The target was a phage tail assembly protein from Moraxella, and the sequence used may represent just one domain of it.

Target sequence: MSKPISQNANTIKLETPFTTDAGVPIEQVTVKPLVVRQMKTAQKQGGGDDAETETIMIAMSCDLVVEDLDKRFLADYMAVRERFQALNFNRTNGQLDETAIATR

Its binding site was a mostly helical surface with hydrophobic patches among charged and polar side chains. The binder was a helical minibinder of 85 residues. None of the binders was made or tested, and all structures and binding effects are predictions.

Starting binder: SEEEEAMRALKTYGYIFILMVKNGASEEHGAEFLMSVLEDYGANLSEEEARKLFREIKSMVETHKGSLEELKRKIAEALMKIINQ

On the binder's first helix, Tyr13 met target Gln43, Tyr15 hydrogen-bonded to target Glu54 and Arg81, and Ile16 rested on target Met57, while Leu19, Met20 and Asn23 gathered around target Phe89. Binder Phe33 covered target Val36, Met39 and Lys40. Salt bridges joined binder Asp40 to target Lys40 and binder Lys72 to target Asp50. Every edit was made to the binder and judged against the parent sequence, meaning the best design up to that point.

## Trial 1: Tyr13

With glutamine in place of Tyr13, the complex was predicted to be less stable. The tyrosine had both lain against target Gln43 and hydrogen-bonded to it. The variant could not be placed reliably on the target, so glutamine's own hydrogen-bonding ability apparently did not make up for the lost ring and hydroxyl.

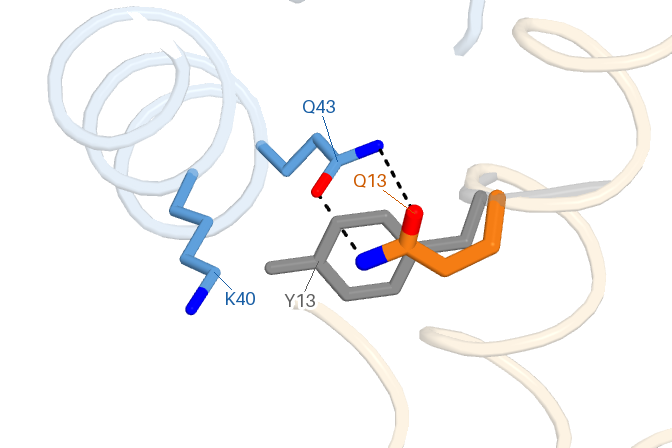
Glutamine (orange) in place of Tyr13 (gray), with target Lys40 and Gln43 in blue. Each close-up shows one of several predicted models, with close polar atoms joined by dashes; only those that persist from model to model count as bonds in the text.

## Trial 2: Tyr13

Given glutamate in place of Tyr13, the binder was expected to bind far worse. No dependable pose emerged. Beyond removing the ring that met target Gln43, the edit introduced a charge that may have been costly to shield from water.

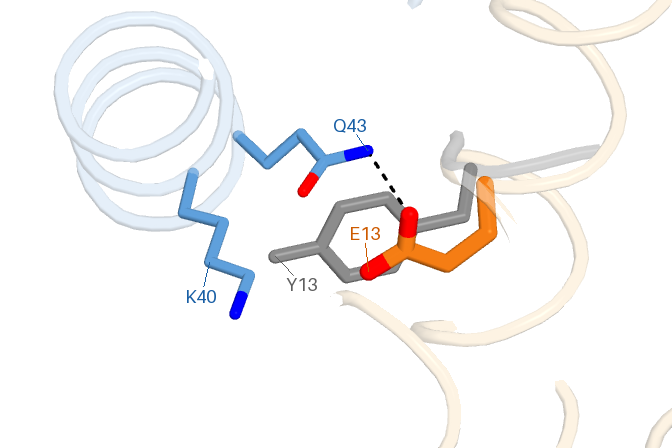
Glutamate in place of Tyr13, beside target Lys40 and Gln43.

## Trial 3: Tyr13 and Lys72

Histidine in place of Tyr13 and isoleucine in place of Lys72 gave a binder modelled as far looser than the parent sequence. Its placement was uncertain. Histidine has less reach toward target Gln43, and isoleucine cannot form the salt bridge from the fourth helix to target Asp50, so either edit could have hurt.

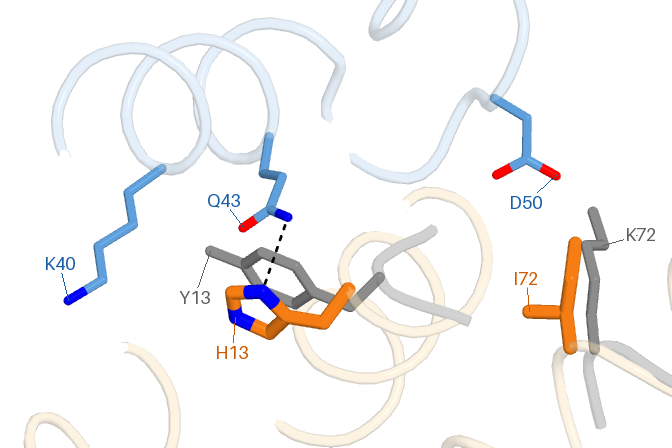
Histidine in place of Tyr13 and isoleucine in place of Lys72, with target Lys40, Gln43 and Asp50.

## Trial 4: Leu19

As a result of putting methionine in place of Leu19, predicted affinity was essentially neither gained nor lost. Methionine lay against target Phe89 as leucine had, suggesting that either hydrophobic chain could serve that ring. The parent sequence kept leucine.

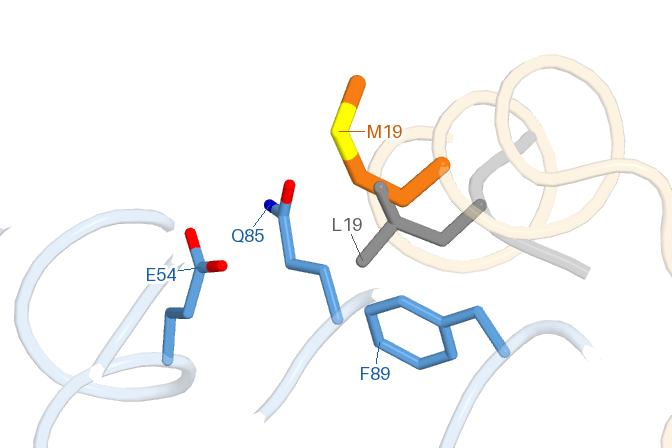
Methionine in place of Leu19, near target Glu54, Gln85 and Phe89.

## Trial 5: Leu19 and Asn23

For valine in place of Leu19 and isoleucine in place of Asn23, the prediction was a large loss of affinity. Both original residues had touched target Phe89, and the variant had no clear binding position. The replacements branch close to the backbone, which may have suited neither the helix nor the fit around that ring.

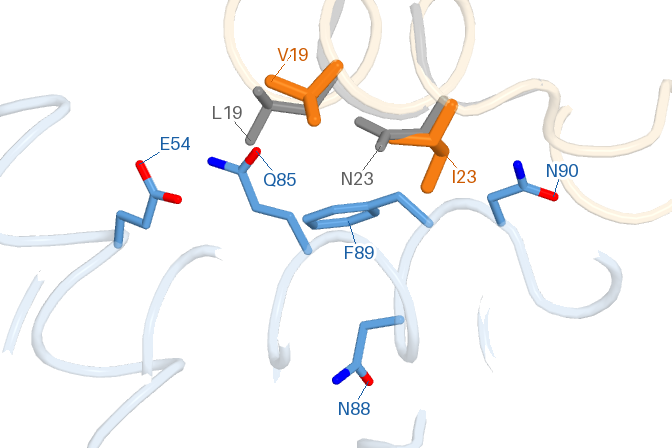
Valine in place of Leu19 and isoleucine in place of Asn23, overlaid on the earlier design's pose near target Glu54, Gln85 and Phe89.

## Trial 6: Arg73 and Gln85

Following the introduction of glutamine in place of Arg73 and serine in place of the binder's Gln85, the complex was computed to be more stable. Neither position, one in the fourth helix and one at the chain's end, held a lasting target contact before or after. Binder Thr12 even lost its hydrogen bond to the backbone of target Gly48, so the contacts did not explain the gain. Both edits entered the parent sequence.

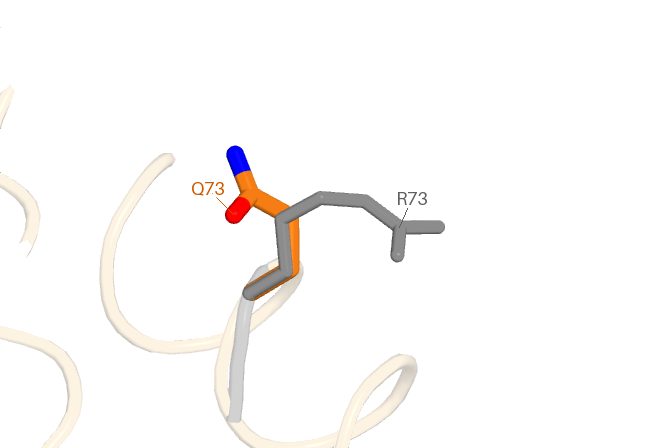
Glutamine in place of Arg73, with no target residue near enough to show.

## Trial 7: Tyr13 and Ile16

With histidine in place of Tyr13 and threonine in place of Ile16, the binder was predicted to bind far worse. In the parent sequence, Tyr13 lay along target Lys40 and Gln43, and Ile16 touched target Met57 and Phe89. The variant yielded no trustworthy pose. Both replacements were smaller and more polar, so lost hydrophobic packing was a plausible cause.

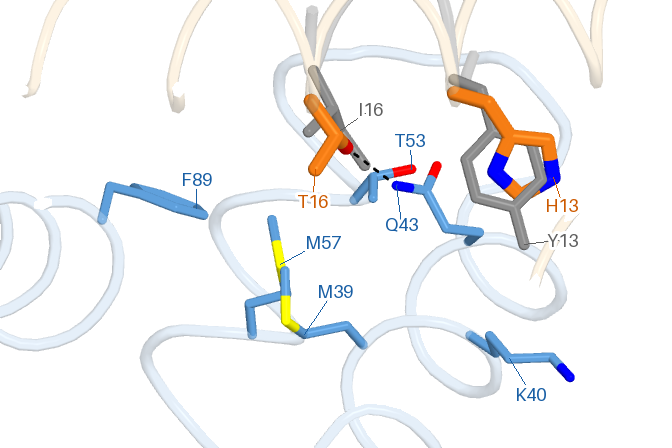
Histidine in place of Tyr13 and threonine in place of Ile16, with target Lys40, Gln43, Met57 and Phe89.

## Trial 8: Leu19

Histidine in place of Leu19 left the binder looser, by prediction, than the parent sequence. Leucine had fitted against target Glu54 and Phe89, whereas histidine's contacts could not be established. A rigid, polar ring probably matched this spot less well than leucine or methionine.

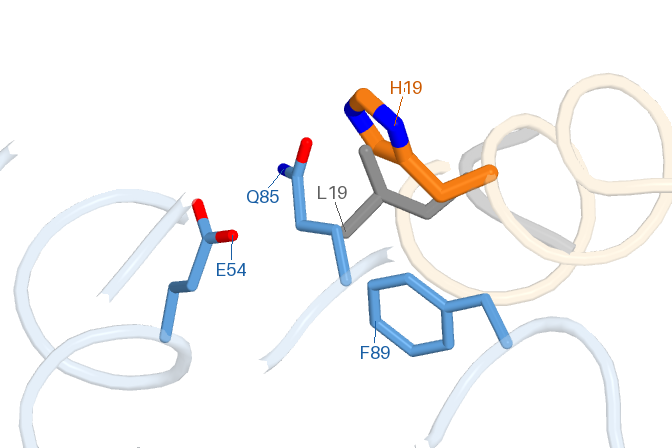
Histidine in place of Leu19, near target Glu54, Gln85 and Phe89.

## Trial 9: Tyr13 and Asn23

As a result of phenylalanine in place of Tyr13 and valine in place of Asn23, much predicted affinity was lost. The bound arrangement was unresolved. Phenylalanine lacked the hydroxyl for bonding to target Gln43, and valine changed the shape and polarity of a side chain that had met target Gln85 and Phe89. Their shares of the loss could not be separated.

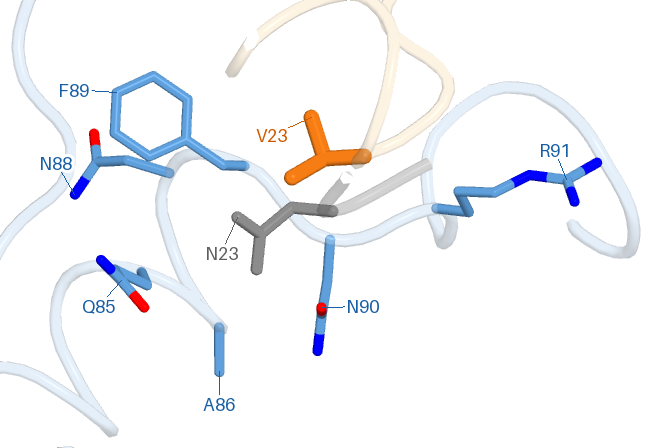
Valine in place of Asn23, among target Gln85, Asn88, Phe89 and Asn90.

## Trial 10: Leu19

The predicted outcome of asparagine in place of Leu19 was a loss of affinity. Asparagine still touched target Phe89 and added a hydrogen bond to target Gln85, but gave up leucine's contact with target Glu54. Target Phe89 also lost its packing with binder Ile16 and its backbone hydrogen bond with binder Ala25. The new polar bond seemingly did not repay the poorer fit nearby.

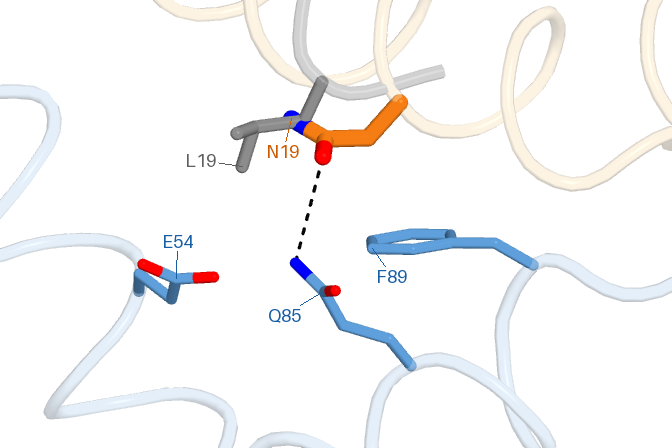
Asparagine in place of Leu19, with target Glu54, Gln85 and Phe89.

## Trial 11: Gly24 and Asp40

Following a double edit, glutamine in place of Gly24 and tryptophan in place of Asp40, the modelled complex was far less stable. Gly24, in the loop after the first helix, had only grazed target Phe89 and Asn90, while Asp40 had paired with target Lys40. With no reliable pose to inspect, the missing salt bridge, tryptophan's bulk and the loss of glycine's backbone freedom all remained possible causes.

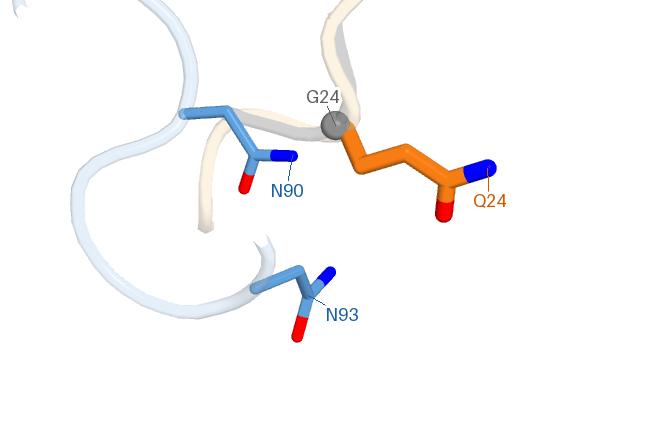
Glutamine in place of Gly24, near target Asn90 and Asn93.

## Trial 12: Leu19 and Gly24

Carrying phenylalanine in place of Leu19 and glutamine in place of Gly24, the binder was expected to bind worse. Its position on the target was unclear. Phenylalanine may have crowded the space that leucine filled beside target Glu54 and Phe89, or glutamine may have strained the binder's loop.

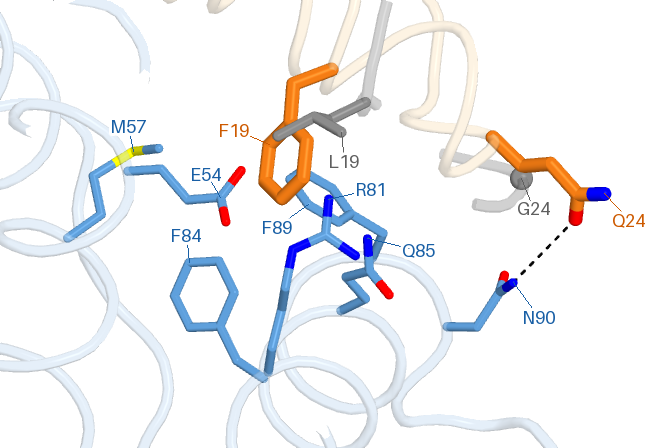
Phenylalanine in place of Leu19 and glutamine in place of Gly24, with target Glu54, Met57, Phe89 and Asn90.

## Trial 13: Tyr15 and Leu19

Phenylalanine in place of Tyr15 and methionine in place of Leu19 produced a binder computed to be looser than the parent sequence. Phenylalanine stayed against target Asp50 and methionine against target Phe89, but Tyr15's hydrogen bond and Leu19's packing with target Glu54 both disappeared. New contacts from binder Asn23 to target Asn90 and binder Ser26 to target Thr92 did not compensate. Since methionine alone had been neutral in the earlier parent sequence, the missing hydroxyl was the likelier cause.

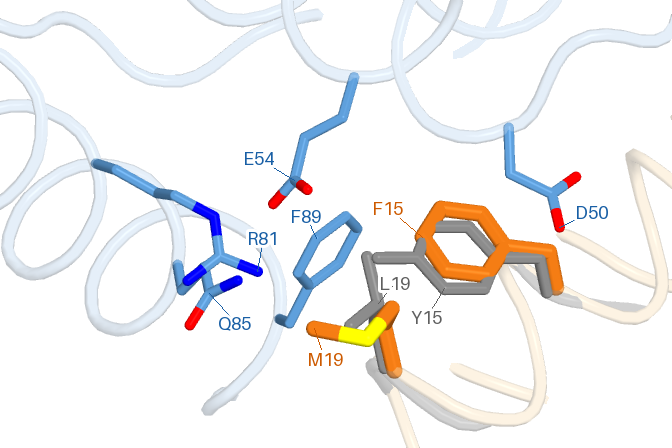
Phenylalanine in place of Tyr15 and methionine in place of Leu19, with target Asp50, Glu54, Arg81 and Phe89.

## Trial 14: Ile16 and Glu32

Valine in place of Ile16 and aspartate in place of Glu32 resulted in a large loss of computed affinity. Ile16 had reached target Met57 and Phe89, and Glu32, on the second helix, had formed a salt bridge with target Arg91. Each edit kept the chemistry but removed a carbon. Reach may therefore have mattered at one or both positions, though no firm pose was available to confirm it.

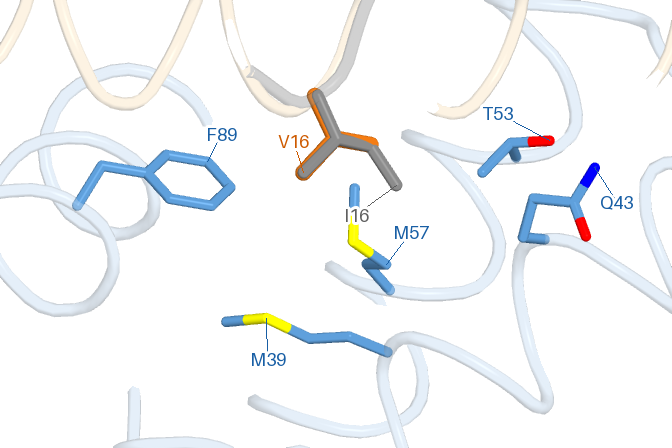
Valine in place of Ile16, among target Met39, Thr53, Met57 and Phe89.

## Trial 15: Lys72

For asparagine in place of Lys72, the prediction was a steep fall in affinity. Lysine had lain against target Asp50 and formed a salt bridge with it, and the variant could not be positioned with confidence. This single edit suggested that lysine's length, its positive charge or both were important.

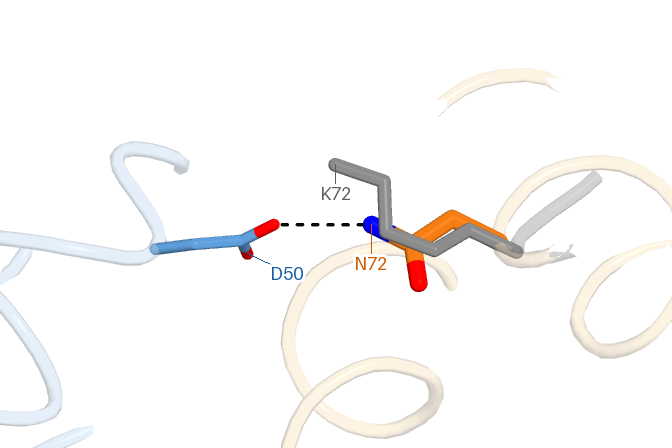
Asparagine in place of Lys72, with target Asp50.

## Trial 16: Ala9 and Ala25

After isoleucine went in place of Ala9 and leucine in place of Ala25, the complex was predicted to be less stable. The two positions kept their backbone hydrogen bonds to target Gln43 and Phe89, respectively. Leucine added packing against target Phe89 and Arg91, and binder Thr12 regained its hold on target Gly48. These added contacts left the loss unexplained.

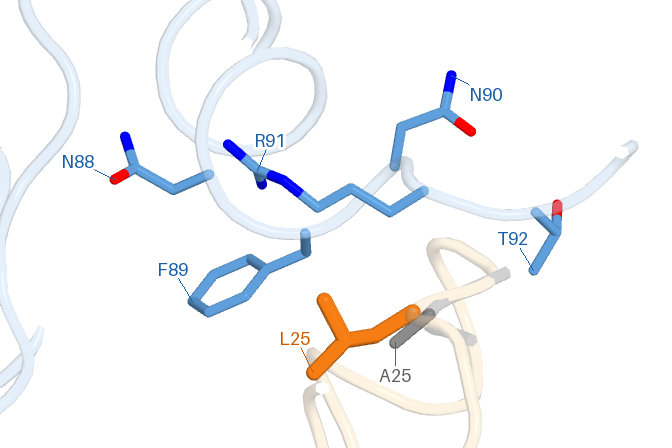
Leucine in place of Ala25, beside target Asn88 through Thr92.

## Trial 17: His29

With glutamine in place of His29, the binder was predicted to bind far better. The histidine, on the second helix, had hydrogen-bonded to target Arg91 and the backbone of target Asn88. Glutamine bonded to the backbones of both and still rested against that arginine. Hydrogen bonds also appeared from binder Thr12 to the backbone of target Gly48, and from the backbone of binder Gly24 to target Asn90. The flexible amide may have matched the target's backbone better than a rigid ring. The edit joined the parent sequence.

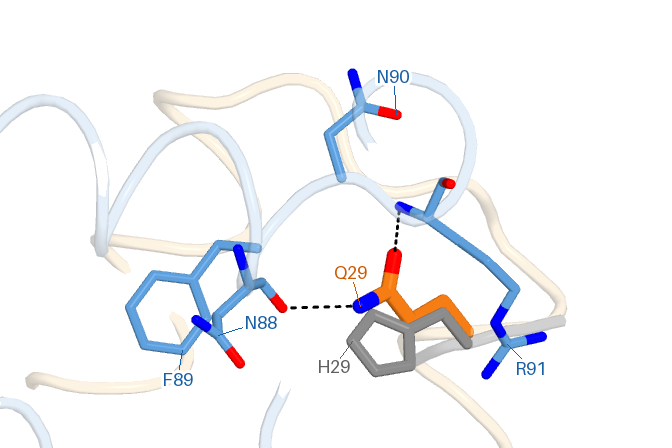
Glutamine in place of His29, with target Asn88, Phe89, Asn90 and Arg91.

## Trial 18: Arg8 and Thr12

Lysine in place of Arg8 and valine in place of Thr12 gave a binder modelled as tighter than the parent sequence. Lysine touched target Gly48 as arginine had. Valine gave up threonine's hydrogen bonds to target Gly48 and Asp50, and packed against target Gly48 as well as Gln43 and Thr53. Binder Tyr15 gained packing with target Glu54, as did binder Asp40 with target Lys40. A nonpolar side chain may have fitted position 12 better, but neither edit was tried alone. Both were kept.

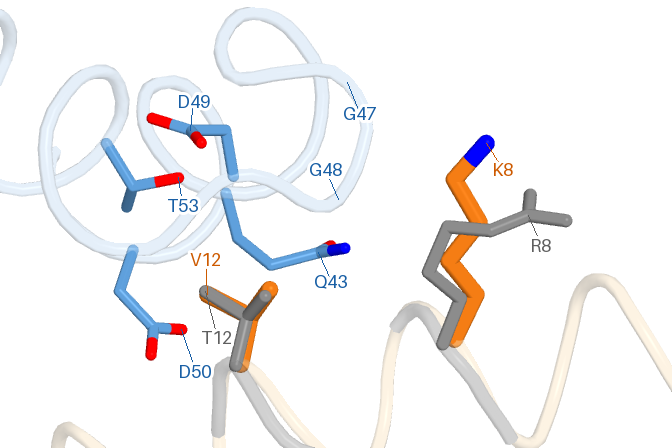
Lysine in place of Arg8 and valine in place of Thr12, with target Gln43, Gly48, Asp50 and Thr53.

## What the predictions favored

The best design came from trial 18 and was predicted to bind far better than the starting binder. Its edited residues were Lys8, Val12, Gln29, Gln73 and Ser85.

Final binder: SEEEEAMKALKVYGYIFILMVKNGASEEQGAEFLMSVLEDYGANLSEEEARKLFREIKSMVETHKGSLEELKQKIAEALMKIINS

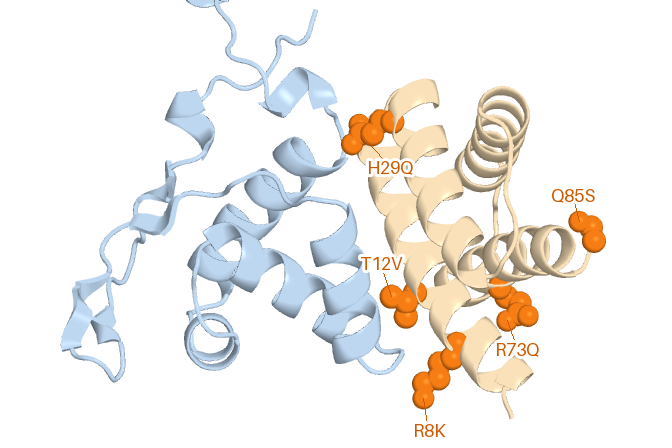
The final complex, with the target in pale blue, the binder in pale orange and side chains that differ from the start as orange spheres.

The predictions favored a hydrophobic center, with binder Ile16, Leu19 and Met20 around target Phe89, and binder Phe33 over target Val36 and Met39, although Met20 and Phe33 were never varied. Binder position 19 accepted leucine or methionine and fared worse with histidine or asparagine. Tyrosine was preferred at position 13, against target Gln43, and probably at position 15, where it bonded to target Glu54 and Arg81.

Around that center, the best-supported choices were glutamine at binder position 29, for the backbone of target Asn88 and Arg91, and lysine at 72, for target Asp50. Binder Glu32 and Asp40 supplied salt bridges to target Arg91 and Lys40, but were only changed alongside other residues. Lys8 with Val12, and Gln73 with Ser85, were favored as pairs.

The predictions argued against replacing binder Tyr13 or Lys72 and against making position 19 polar. Less directly, they discouraged shortening Ile16 or Glu32 and altering Asn23, Gly24 or Asp40. Extra contacts alone were a poor guide, since several variants gained them and still lost predicted affinity.